Student: This site poses a mixed chemical problem: oily and aromatic patches lie beside arginines, glutamates and histidines, so a binder has to bury grease without stranding charge. The target is a bacterial DinB family protein, and the binder is a 65-residue minibinder.
Target sequence: MHTLSTELADLFARDISRVIQEIEAFPDTPSIWQTVPGVPNAAGTLALHLEGNLREFIGRQLGQIAFTRDRPLEFSARGVEKSELIARLEAVKVSIPPVIARLTDAQLGAHFPEEYMGKPIVNRQFLVHLLAHLNYHLGQVDYLRRVVTGKAAIDLAQL
Starting binder: MTYMERLLQEFASMDEEEADKLENDKLKEVWRKFKEKGGKTPEDALDFLKGSSEDAIEAFMFFFI

Structure prediction before any mutation:
Amino acid sequence: MHTLSTELADLFARDISRVIQEIEAFPDTPSIWQTVPGVPNAAGTLALHLEGNLREFIGRQLGQIAFTRDRPLEFSARGVEKSELIARLEAVKVSIPPVIARLTDAQLGAHFPEEYMGKPIVNRQFLVHLLAHLNYHLGQVDYLRRVVTGKAAIDLAQL
Amino acid sequence: MTYMERLLQEFASMDEEEADKLENDKLKEVWRKFKEKGGKTPEDALDFLKGSSEDAIEAFMFFFI
């Protein structure tokens, strides 16, 4: 049976898997941290940012999974090993989609625990926002990989 | 302190190098205007963002999370 919560959980799991595949397709750690003209952040930075974002807003706030995010470190860190980035993203894939999948319809229709600029936001709306954010940065990672490596599309995870 | 207040604290505390890493040009422009007006605190940042355009609010909530 497909519910909205299981459908959203499946999309997050697919797209986290896609980020992992993109990082795996870089040949080495230095290439993950290479920048290109006009793009302020490398793929490694975007991977750390996605981890922090998903763990804070879904893991901690919706799932009560303990986490202290250091968003500035996401943007200042350099040279985190390819294998470590993959291990951290695999942990996100294990922990985050189940939080979404177990939300009831009542919980999806309820307010997120914190207000947005002084206004409440509905959980399902914020989850759609976070999915859009995940896909936005996934797209950036994909094009950074193509520019940095010179390689074309890879076969990305499907539902 | 809520997590949203911590994000506002981070925004208010950025230097030029950190601002250069922002993914969105509108958000960079908003940050520069905030600093030009002497903005320093998370309360200043919230007031400035709420007084700015809808585009500025949306850019913060998409690109700064």
What holds them together at the outset?

Tutor: Every structure and every binding outcome we discuss is the output of a structure prediction model, not a laboratory measurement. In the modelled complex, the binder's last helix lays F62 against target H129, A132, H133 and Y136, while L46, L49, I57 and F60 crowd around target M117. At the other end, binder Y3 and M4 meet target F57 and E114. This start is our first baseline.

Student: Take K21E, in helix 2. What does K21 do beforehand?

Tutor: Its backbone hydrogen-bonds to target N41 and its side chain to the backbone of F75, but its positive charge sits near target R78. Predicted affinity is essentially unchanged, so the baseline stays. E21 only grazes P40. Perhaps losing the hydrogen bonds offsets relief from the like charge.

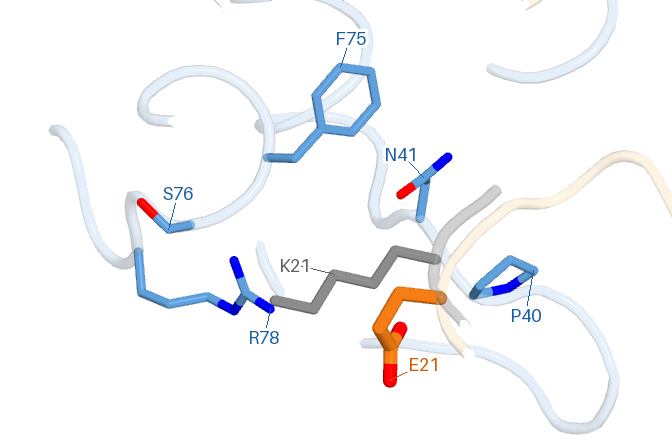
K21E in helix 2, with target P40, N41, F75, S76 and R78; old side chain gray, new orange, target blue. These views use one predicted model apiece and draw its polar contacts as dashes; the text goes by what most predictions agree on, which may be fewer bonds.

Student: Next, a four-part mutant: E10D + E23V + L49G + F62D.

Tutor: E10 forms a salt bridge with target R71 and touches P72; E23, in a loop, hydrogen-bonds to N41 and Q140; L49 rests on M117; F62 covers the H129–Y136 patch. The combination is computed to be strongly unfavorable, and the baseline stays. The model offers no trustworthy placement, so there are no new contacts to read. Putting a charge where F62 meets an aromatic patch is a plausible problem, but the four swaps can't be separated.

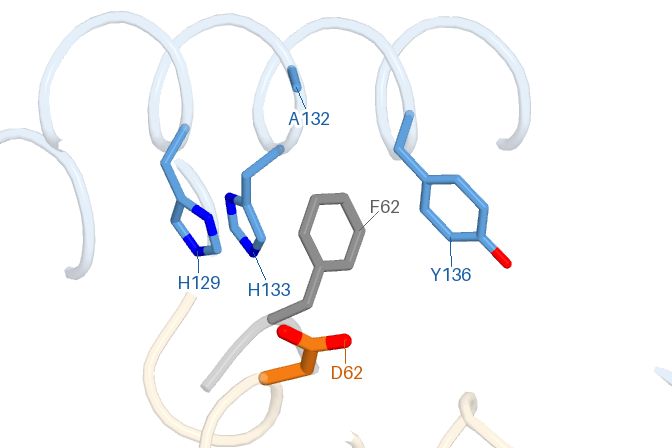
F62D laid onto the earlier design's pose, with target H129, A132, H133 and Y136.

Student: What about R6H, in helix 1?

Tutor: R6 makes only slight contact with target T68 and R69. The modelled interaction holds level, and the baseline stays. H6 has no steady contact, and neighboring E10 loses its contacts with R71. Position 6 contributes little to begin with, which may be why the swap matters little.

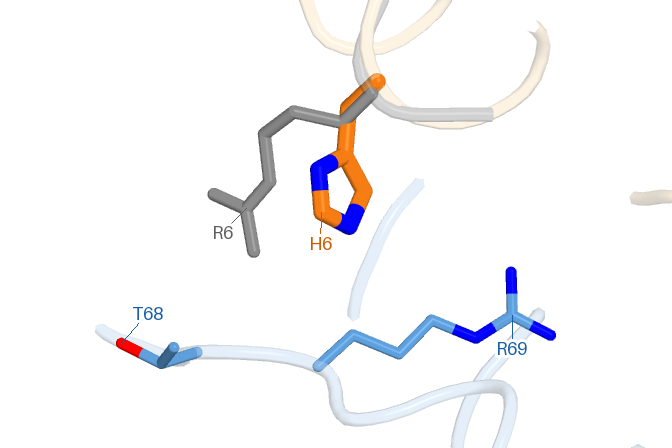
R6H in helix 1, with target T68 and R69.

Student: And E23N, on its own this time?

Tutor: E23 hydrogen-bonds to target N41 and Q140. The swap is disfavored by the calculation, and the baseline stays. N23 lies near the same region, including Y136 and H137, but only loosely. Since this is a single swap, the loss belongs to it; asparagine's shorter, uncharged side chain probably can't replace glutamate's hydrogen bonds.

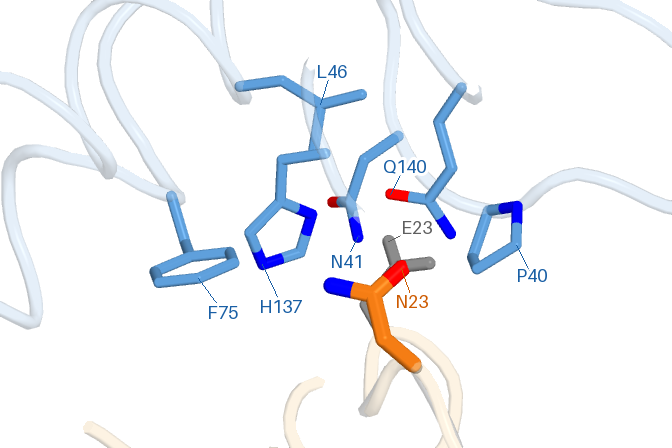
E23N in the loop after helix 2, with target P40, N41, L46, F75, H137 and Q140.

Student: Now T2R + Y3E + M4R + K21Y, mostly at the start of the chain.

Tutor: T2 touches target E114. Y3 packs against E56 and F57 and hydrogen-bonds to R69, M4 packs against F57 and E114, and both backbones hydrogen-bond to E114. K21 has the contacts we saw earlier. Predicted affinity barely moves, so the baseline stays. E3 gains a salt bridge with R69 but sits near E56, another negative charge. R4 shifts toward E115 and Y116, R2 still touches E114, and Y21 hydrogen-bonds to R78. Favorable and unfavorable charge pairings may roughly cancel.

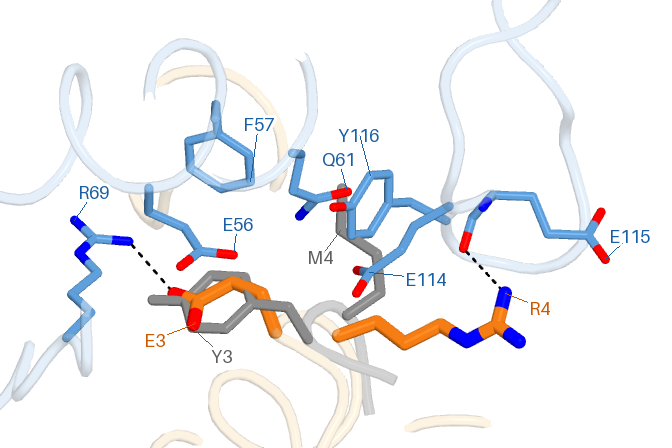
Y3E and M4R in helix 1, with target E56, F57, Q61, R69, E114, E115 and Y116.

Student: L7W adds a large aromatic ring to helix 1. What is L7 touching?

Tutor: Very little, only the edges of target F57 and R71. Predicted affinity falls, and the baseline stays. W7 does pack against F57, yet Y3 loses its hydrogen bond to R69 and M4 its backbone bond to E114. The likely reason is size: the larger ring gains one contact while disturbing its neighbors.

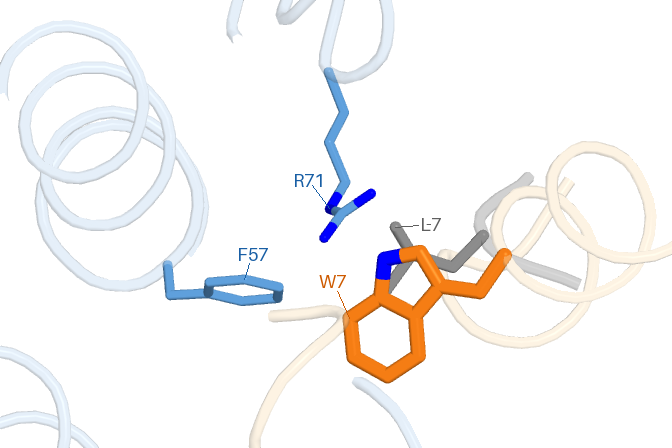
L7W in helix 1, with target F57 and R71.

Student: E10N would remove the salt bridge to target R71. Is that a bad idea?

Tutor: E10 also packs against P72, so it looks like a useful residue. Even so, the swap is computed to be favorable, and E10N becomes the new baseline. N10 keeps the P72 contact and gives up the R71 salt bridge. The contacts don't explain the gain; they show only that the model doesn't need that charge pair.

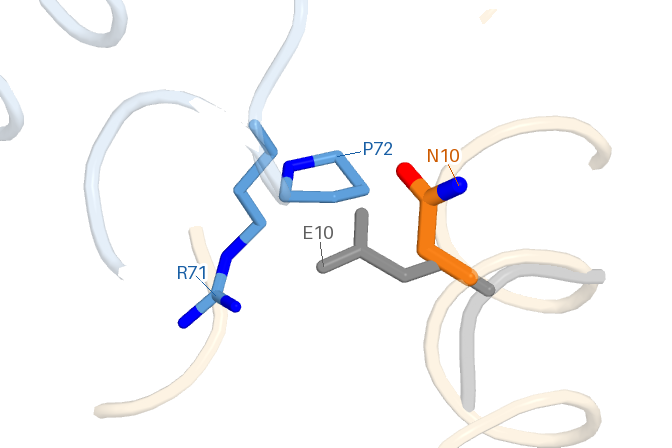
E10N in helix 1, with target R71 and P72.

Student: On that baseline, try M4I + L7K + D20M + E23D.

Tutor: M4 still meets target F57 and E114, L7 lightly touches F57, R69 and R71, D20 grazes P40, and E23 hydrogen-bonds to N41 and Q140. The modelled interaction gets much weaker, and the baseline stays. No reliable pose emerges, so the contacts can't say which swap, or which combination, is responsible.

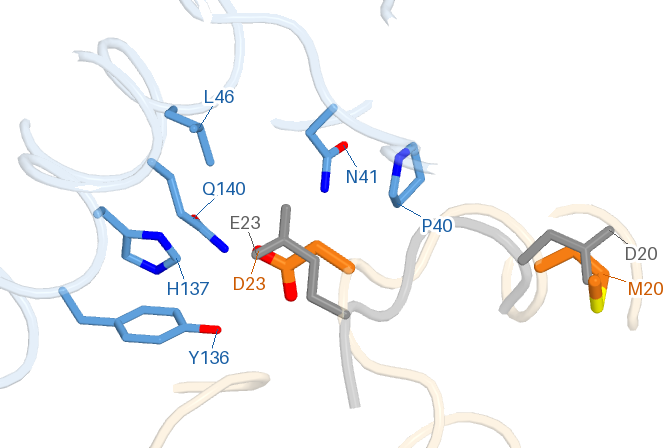
E23D and D20M, with target P40, N41, L46, Y136, H137 and Q140.

Student: Y3T trades an aromatic side chain for a small polar one.

Tutor: Y3 packs against target E56, F57 and R69 and hydrogen-bonds to R69. Removing it leaves predicted affinity flat, and the baseline stays. T3 hydrogen-bonds to E56, R60, Q61 and E114 and still touches E56 and F57. New polar contacts probably make up for the lost ring.

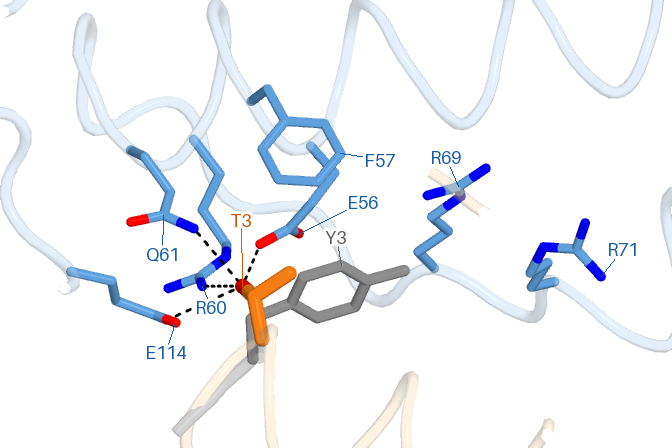
Y3T in helix 1, with target E56, F57, R60, Q61, R69, R71 and E114.

Student: Suppose Y3T comes with company: Y3T + K21Q + E23D + K26L.

Tutor: Y3, K21 and E23 have the contacts already described, and K26 has no steady one. Together the swaps are favored by the calculation, and all four join E10N in the new baseline. T3 makes the same contacts as it does alone. Q21 keeps K21's hydrogen bonds, adds a side-chain one to target N41 and packs on F75. D23 hydrogen-bonds to Y136 and Q140, while L26 touches nothing steadily. Y3T alone gives no gain, so the benefit needs something more; one candidate is Q21, which keeps its polar bonds without a positive charge near R78.

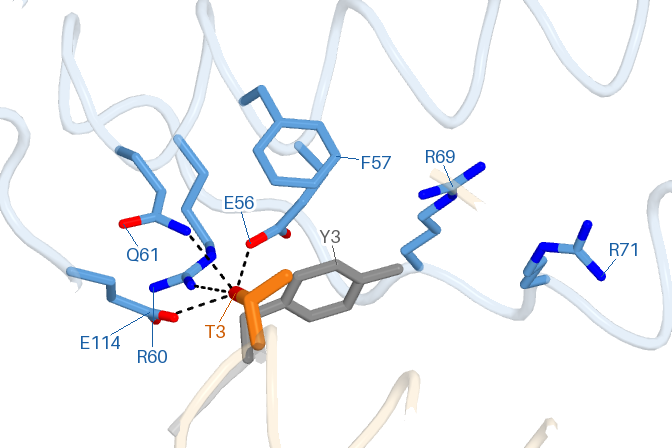
Y3T within the four-swap mutant, with target E56, F57, R60, Q61, R69, R71 and E114.

Student: From there, M4Q + R6K + I57E + I65L?

Tutor: M4 now has only its backbone bond to target E114, and R6 has no steady contact. I57 rests on M117, while I65 packs against F57 and F126, with backbone bonds to N53 and R69. The prediction shows no real change, and the baseline stays. Q4 reaches Y116 and the backbone of M117, K6 grazes T68 and R69, E57 adds a salt bridge with K119, and L65 repeats I65's contacts. T3's hydrogen bond to E114 and M61's packing on M117 disappear, so gains and losses may balance.

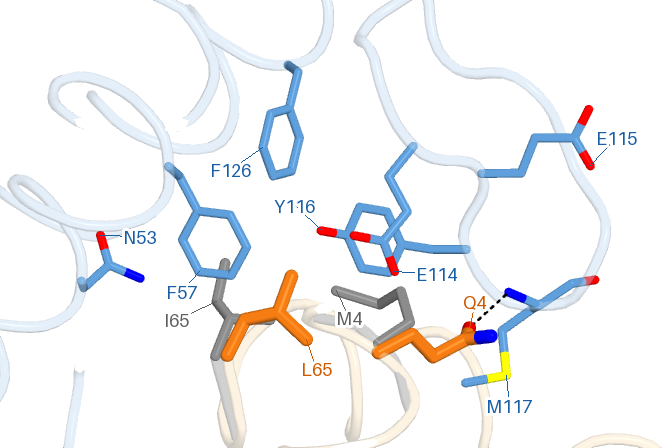
I65L and M4Q, with target N53, F57, E114, E115, Y116, M117 and F126.

Student: Then L7F + Q21L + K50Q + F62L.

Tutor: L7 and K50 make only light contacts, K50's being with target M117. Q21 holds N41 and F75, and F62 covers H129, A132, H133 and Y136. Predicted affinity drops sharply, and the baseline stays. The model finds no dependable pose. L21 can't make Q21's side-chain hydrogen bonds and L62 has no aromatic ring, so either could contribute, but nothing here isolates them.

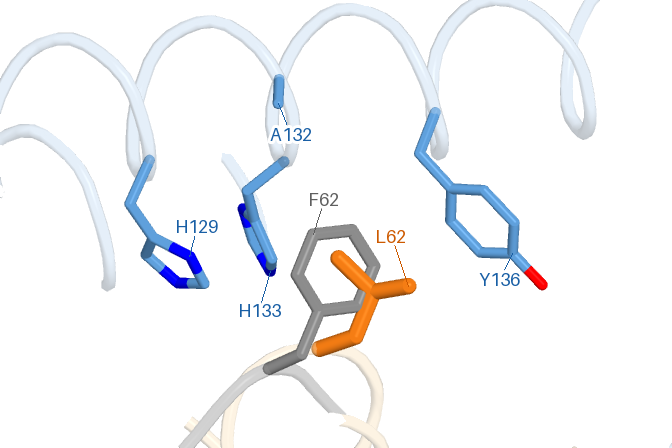
F62L in helix 5, with target H129, A132, H133 and Y136.

Student: L46Y by itself, in helix 4?

Tutor: L46 packs against target M117. The calculation sees no meaningful difference, and the baseline stays. Y46 packs there too, so an aromatic side chain seems able to stand in for leucine.

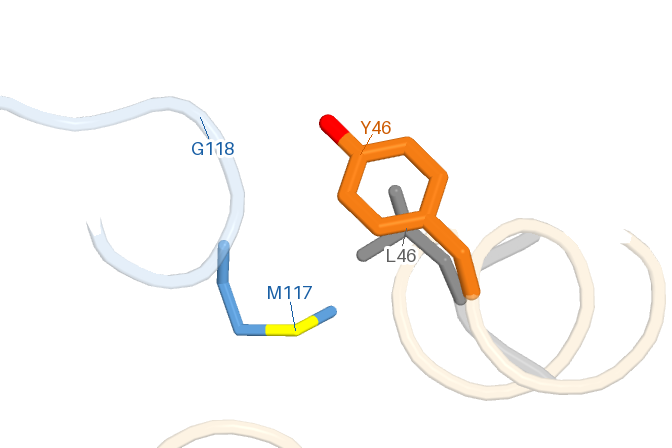
L46Y in helix 4, with target M117 and G118.

Student: And I57E alone, a charge replacing an oily side chain?

Tutor: I57 also rests on target M117. Predicted affinity stays about where it was, as does the baseline. E57 still packs on M117, perhaps through the carbon part of its side chain.

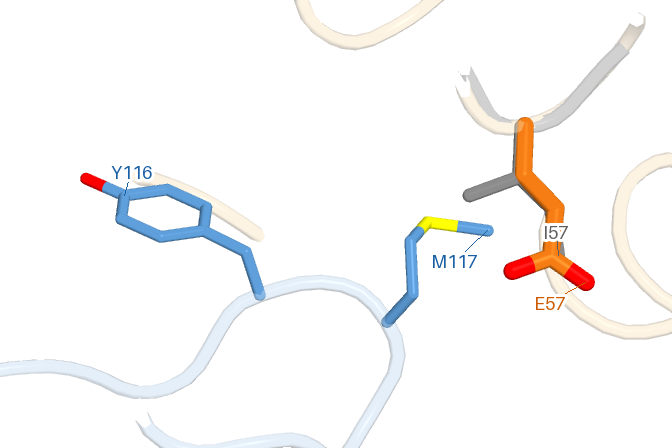
I57E in helix 5, with target Y116 and M117.

Student: What of N10P + D20E + Q21K + F62A?

Tutor: N10 touches target P72, D20 grazes P40, and Q21 and F62 hold their usual partners. This mutant is computed to be highly unfavorable, and the baseline stays. P10 and E20 keep their contacts. K21 retains only its backbone bond to N41 and again sits near R78, while A62 merely brushes H129 and H133. The shrunken contact at 62 is a reasonable suspect, though not a proven one.

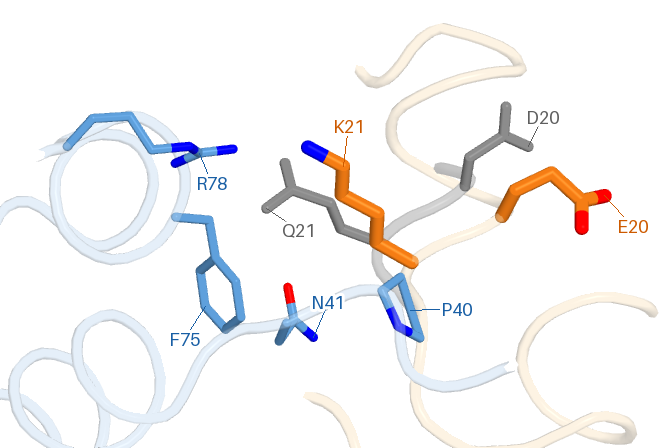
Q21K and D20E in helix 2, with target P40, N41, F75 and R78.

Student: And M4N + N10L + F60V + F64Q?

Tutor: M4 offers its backbone bond to target E114, N10 touches P72, F60 packs on M117, and F64 meets R71 through both packing and a backbone bond. The group is strongly disfavored by the calculation, and the baseline stays. With no confident placement, blame can't be assigned. Two phenylalanines are lost at once, which may cost oily contact.

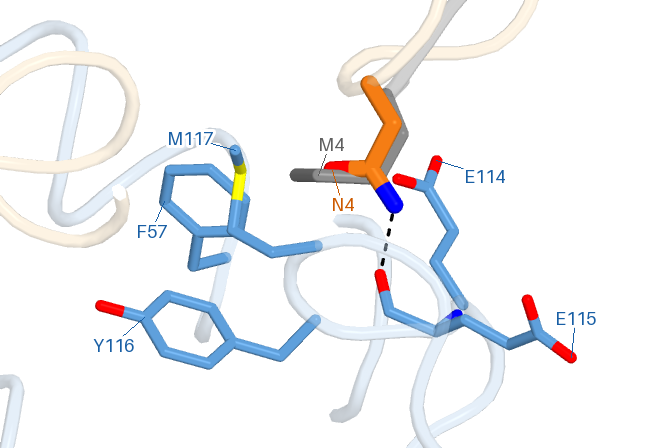
M4N in helix 1, with target F57, E114, E115, Y116 and M117.

Student: So which design stands at the end?

Tutor: The baseline carrying Y3T + E10N + K21Q + E23D + K26L, which has a higher predicted affinity than the start.
Final binder: MTTMERLLQNFASMDEEEADQLDNDLLKEVWRKFKEKGGKTPEDALDFLKGSSEDAIEAFMFFFI

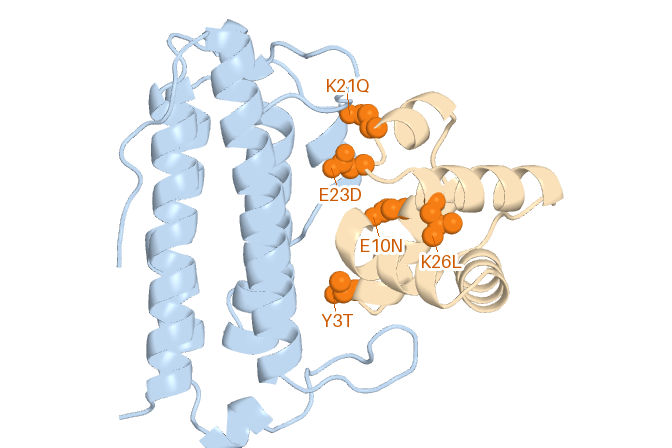
The whole final complex, target pale blue and binder pale orange, with the side chains that differ from the start as orange spheres.

Student: What does this target want from a binder?

Tutor: The predictions favor an aromatic side chain at 62, against target H129, A132, H133 and Y136: the mutants with aspartate, leucine or alanine there all fare far worse, though always alongside other swaps. Around M117 they favor packing, with some freedom, since L46Y and I57E are each tolerated; L49 and F60 change only in groups that fail, so keeping them is the cautious choice.

At 23, a hydrogen-bonding acid looks best. Asparagine is worse on its own, while aspartate appears in both a favorable and a very unfavorable group. At 21, glutamine suits N41 and F75, though its share of the gain is unproven. Position 3 accepts a small polar residue near E56, R60 and Q61, and position 10 prefers asparagine to glutamate beside P72.

What to avoid is tryptophan at 7, and, more tentatively, losing the ring at 62. A visible salt bridge isn't automatically worth keeping, either: E10N gives one up and is still predicted to bind better.